# Mutating a nanobody against a FlgN family protein

The target is a FlgN family protein from Eubacteriales, possibly a single domain of it.

Target: MSKSIEQLKEALIQENKMYEAVLEMAEEKTEVIVQGQVKELEKITELEQQYMAKMGAFEKVRRSIFANMSEELGIKEPTSVSELLLFLKEPVGEEIDTLRNNLLETIEGLTKVNERNEKLIHQSLEYIHFNLKIMTDSNGDGNEYGHKANEKQKTKTNFFDMRV

Starting nanobody, numbered sequentially: EVQLVESGGGLVRAGGSLRLSCAASLRDLNTVLLRRGWFRQDPGKEREFVAAISYSGSRTSYPDSVKGRFTISKDNARNAVYLQMNNLKPEDTAVYYCAVLALFLDLDDTPLYWGQGTQVTVSS

All structures and binding effects here were computed rather than measured.

## N30S

The binder's N30, in CDR1, had no steady contact with the target. With serine there, the complex was predicted to be less stable. No reliable pose emerged, and the contacts did not explain why. The starting design remained the parent sequence.

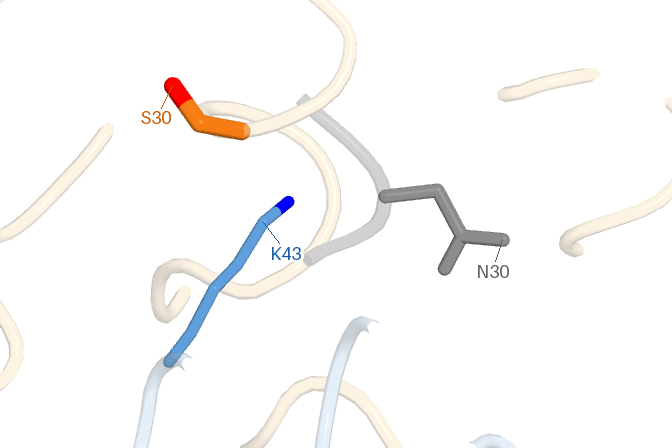
N30S near target K43, with the old side chain gray, the new one orange and target residues blue. The close-ups each come from a single predicted structure, whose polar contacts are dashed; some don't hold up in repeat predictions, and the text doesn't count them.

## T31I, V32I, Y55F and L103I

In CDR1, T31 hydrogen-bonded to target E40 and K43, while V32 packed against target E28, V32, E40 and I44. Y55 in CDR2 hydrogen-bonded to target E28 and Q37, and L103 in CDR3 rested on target E24 and M25.

After these mutations, the binder was predicted to bind more loosely, and they were dropped. Its placement was uncertain, though removing two hydrogen-bonding hydroxyls may have contributed.

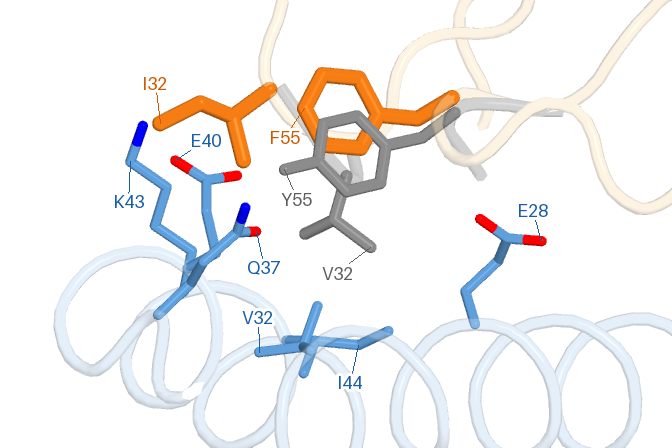
V32I and Y55F overlaid on the parent's pose, near target E28, V32, Q37 and E40.

## V32Q, S56A, L103V and F104I

This trial changed the binder's V32 and L103 along with S56, which hydrogen-bonded to target E28, and F104, which packed against target L47 and Y51.

In predicted binding, the variant was impaired and lacked a dependable pose. Losing a hydroxyl and some hydrophobic surface could have mattered, but no single mutation could be blamed. None was kept.

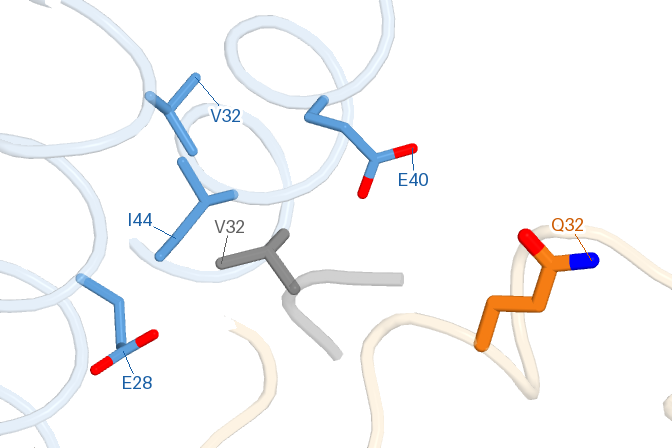
V32Q overlaid on the parent's pose, near target E28, V32, E40 and I44.

## Y55G and F104H

Two of the binder's aromatics were replaced: Y55, which reached target Q37, and F104, beside target L47 and Y51. The pair weakened predicted binding and was discarded. The model could not place the variant confidently, leaving the cause open.

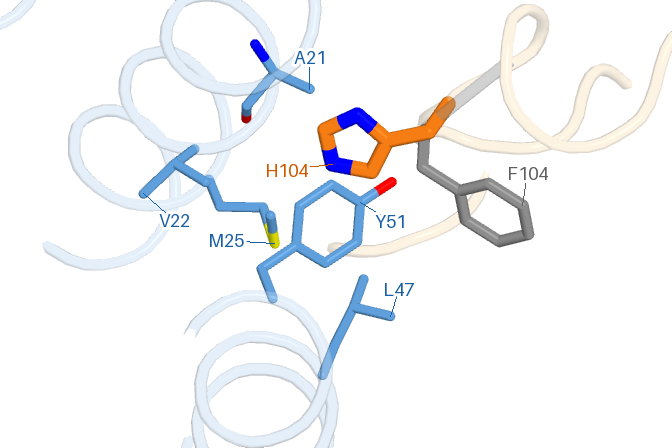
F104H overlaid on the parent's pose, near target M25, L47 and Y51.

## T31N, V32K, L33E and S56R

The binder's T31, V32 and L33 lay along target E40, K43 and I44, while S56 held target E28. The variant was expected to bind about equally well, so the parent sequence stayed.

The pose, however, was different. E33 packed against target A53 and formed a salt bridge with K54, while the binder's K32 and R56 found no steady partners. The new salt bridge may have partly offset the lost contacts.

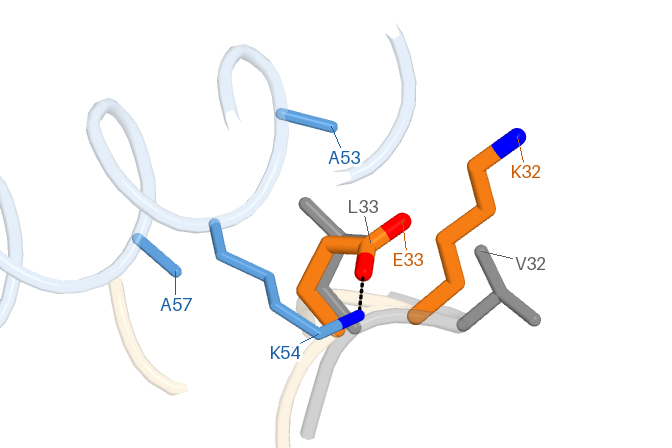
L33E and V32K near target A53, K54 and A57, with the old binder laid onto the variant's pose.

## S58R and L103W

The binder's S58 hydrogen-bonded to target E28, and L103 sat against target E24 and M25. With both mutations, the binder's modelled hold loosened, and neither was retained. No clear pose formed, perhaps because the larger side chains crowded the target's helix.

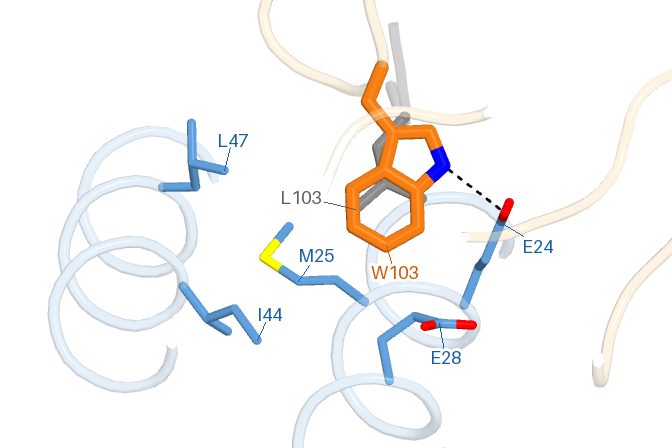
L103W near target E24, M25, E28, I44 and L47.

## Y55H

The binder's Y55 bonded to target Q37 through its side chain and made a backbone hydrogen bond with target E28. With histidine instead, the complex was expected to be less stable, so tyrosine stayed. The pose was uncertain, but the shorter side chain may have missed Q37 with nothing in this background to compensate.

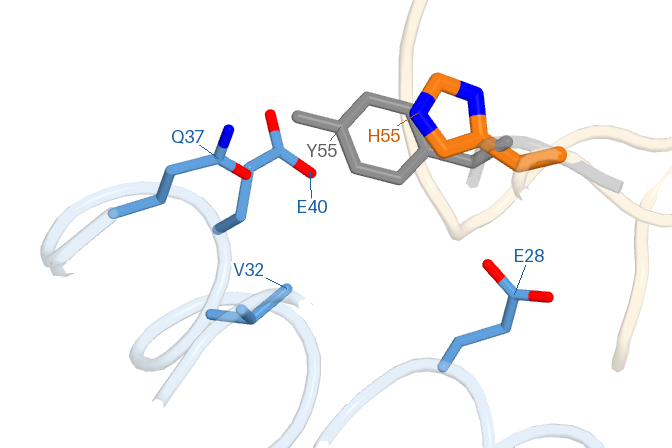
Y55H near target E28, V32, Q37 and E40.

## R35K, Y55H, F104G and L105E

The binder's R35 formed a salt bridge with target E24, Y55 reached Q37, and F104 covered L47 and Y51. Its L105 had no steady contact. After these mutations, the binder was predicted to bind more tightly, and this became the parent sequence.

K35 kept the salt bridge and also packed against E24, while G104 added a backbone hydrogen bond to that same glutamate. H55 and E105 only grazed the target, and S58 lost its bond to E28. A closer fit around E24 may have outweighed the losses. Since Y55H alone had lowered predicted binding, the gain apparently depended on its companions.

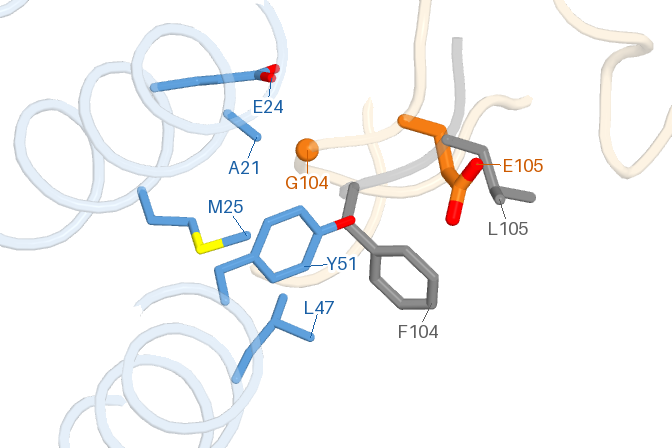
F104G and L105E near target E24, M25, L47 and Y51.

## V32N and K35Y

The binder's V32 packed against target E28, E40 and I44, and K35 paired with target E24. Binding-wise, the variant was computed to be impaired, and it was set aside. It had no reliable pose, plausibly because it gave up both a nonpolar contact and a positive charge facing an acidic helix.

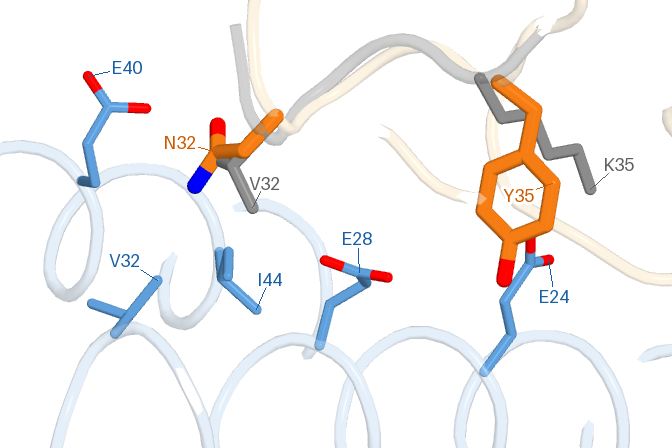
V32N and K35Y overlaid on the parent's pose, near target E24, E28, E40 and I44.

## S58D and D106G

The binder's S58 only brushed target E28, while D106 formed a salt bridge with target K17. These mutations greatly weakened predicted binding and were rejected. No trustworthy pose remained. Aspartate may have repelled nearby target glutamates, while glycine could not pair with K17.

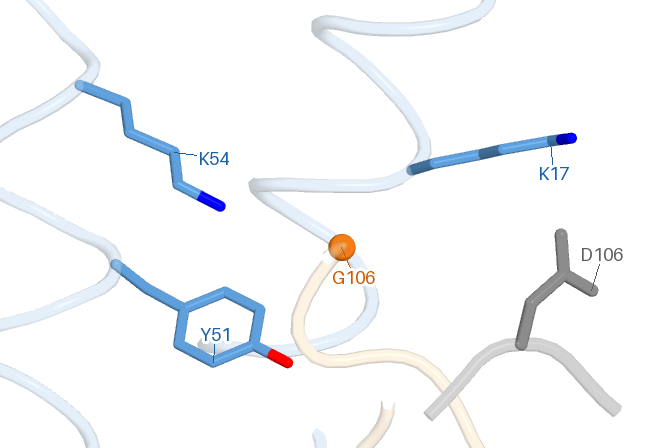
D106G overlaid on the parent's pose, near target K17, Y51 and K54.

## S54T

S54, in the binder's CDR2, packed against target E28 and hydrogen-bonded to it. The S54T variant was expected to bind far better and became the parent sequence.

Threonine kept the hydrogen bond and packed against target E24. Nearby, H55 gained a backbone hydrogen bond with E28, and S58 settled against target E27. The extra methyl group likely filled a small gap and steadied the loop without sacrificing the hydroxyl.

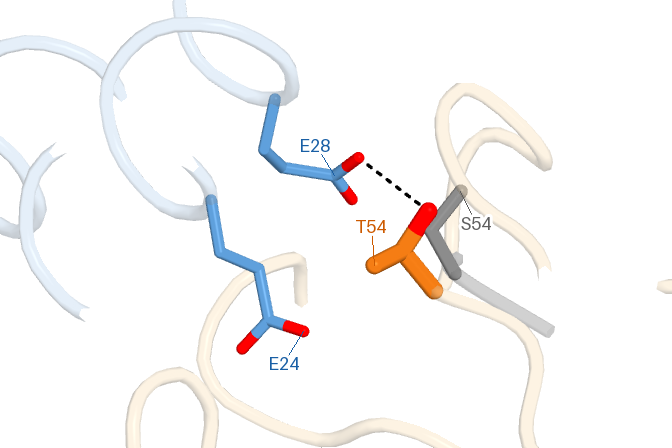
S54T beside target E24 and E28.

## L33E

The binder's L33 packed against target K43. With L33E, the predicted hold loosened sharply, so leucine stayed.

The binder moved to a different pose, with E33 against target A53, as in the earlier variant carrying this mutation. Although glutamate can pair with lysine, the original site seemed to prefer a nonpolar partner for K43's hydrocarbon stem.

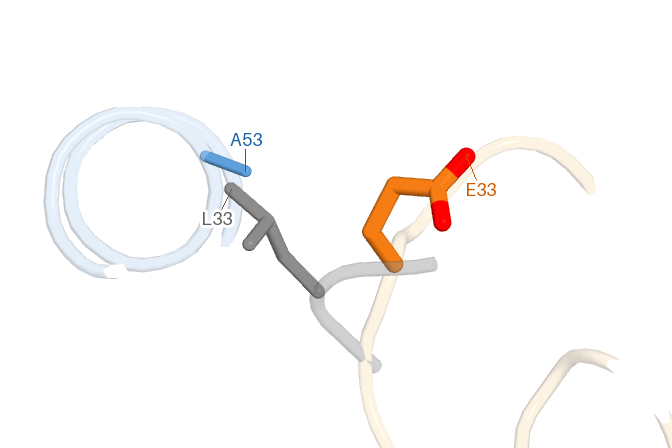
L33E beside target A53, with the old binder laid onto the variant's pose.

## L34Y and S56Y

The binder's L34 had no steady target contact, while S56 hydrogen-bonded to target E28 and touched E31. With both tyrosines, the complex was predicted to be more stable, making this the parent sequence.

Y56 kept the backbone bond with E28, spread across target E28, E31, V32, Q35 and E40, and hydrogen-bonded to E40. The binder's L103 also took over from its V32 in touching target I44. The broad ring at 56 offered a plausible explanation, but Y34, still without a steady contact, could have helped indirectly.

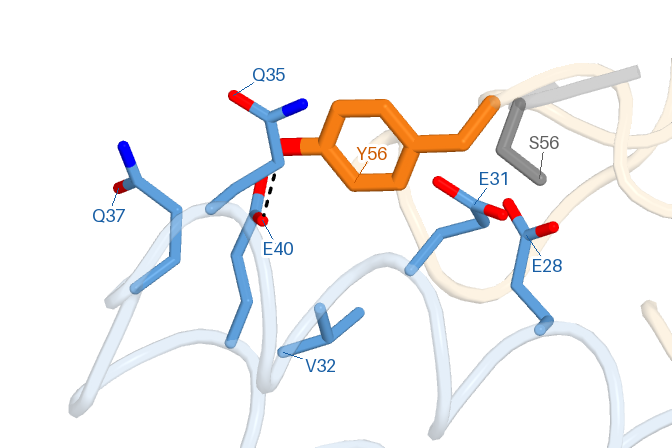
S56Y among target E28, E31, V32, Q35 and E40.

## T54D, Y56T, S58K and R59G

All four positions lay in CDR2. T54, Y56 and S58 hydrogen-bonded with target E28, and R59 formed salt bridges with target E20 and E27. After these mutations, the binder was predicted to bind far more loosely, and none was kept.

The pose was unresolved. Possible causes included an acid beside E28, the missing ring and the loss of arginine's salt bridges.

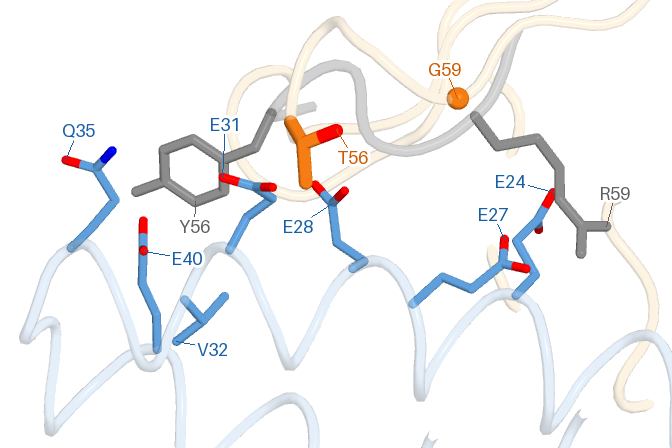
Y56T and R59G overlaid on the parent's pose, near target E24, E27, E28 and E31.

## G104P

The binder's G104 made a backbone hydrogen bond with target E24. Predicted binding was impaired in the proline variant, so glycine remained.

P104 packed against target A21, M25, L47 and Y51, and the binder's V32 gained contacts. However, proline has no backbone NH to donate, and the bond to E24 disappeared, as did D106's salt bridge with target K17. The added packing apparently did not compensate.

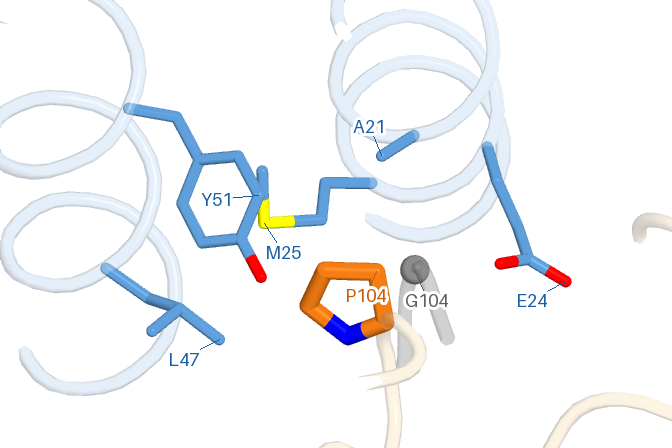
G104P among target A21, E24, M25, L47 and Y51.

## G104S

Serine replaced the same glycine facing target E24. G104S weakened predicted binding and was not kept.

S104 hydrogen-bonded to target Y51 instead of E24. The binder's T31 gained bonds to target E40 and K43, but Y56 lost hold of E40. Together with the proline trial, this suggested that glycine let the backbone approach E24 in a way these side chains did not.

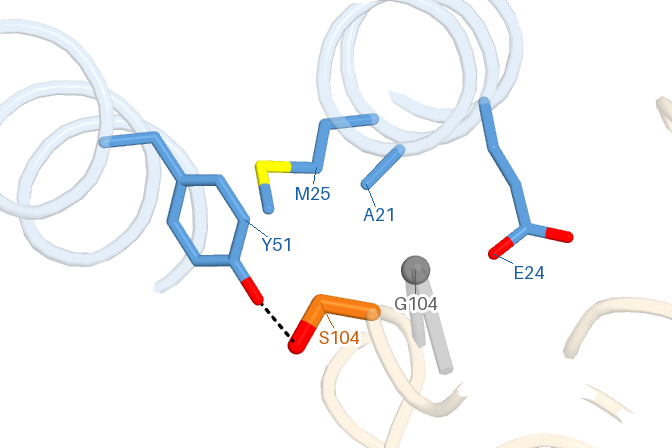
G104S near target A21, E24, M25 and Y51.

## What this target wants from a binder

The best design carried L34Y, R35K, S54T, Y55H, S56Y, F104G and L105E. It had a confidently modelled interface and was predicted to bind far better than the start.

Final sequence: EVQLVESGGGLVRAGGSLRLSCAASLRDLNTVLYKRGWFRQDPGKEREFVAAITHYGSRTSYPDSVKGRFTISKDNARNAVYLQMNNLKPEDTAVYYCAVLALGEDLDDTPLYWGQGTQVTVSS

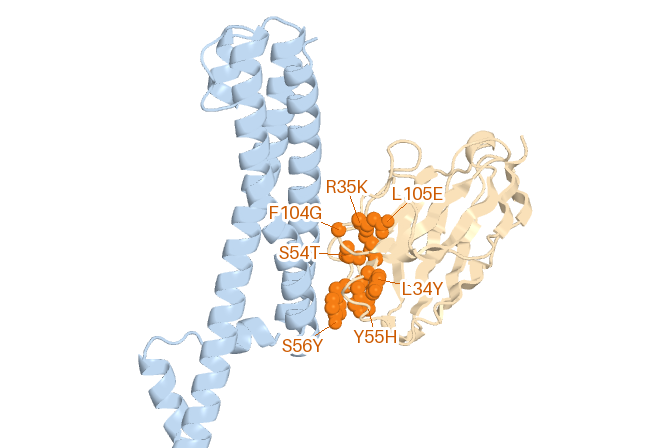
The final complex, with the target pale blue, the binder pale orange and mutated side chains as orange spheres.

The predictions favored a binder built around the target's helical row of glutamates. Positive side chains at binder positions 35 and 59 paired with E24 and with E20 and E27, respectively. Small hydroxyl-bearing residues at 54 and 58 bonded to E28, with threonine strongly preferred over serine at 54. Glycine at 104 offered its backbone to E24.

Around that core, the favored design had tyrosine at 56 reaching target E40, nonpolar residues at 32, 33 and 103 lying against the target's E40 to L47 stretch, and aspartate at 106 pairing with target K17.

The predictions argued against glutamate at 33, against proline or serine at 104 and, less conclusively, against acids at 54 or 58. They also cautioned against trading the bonds to E24 and E28 for extra packing.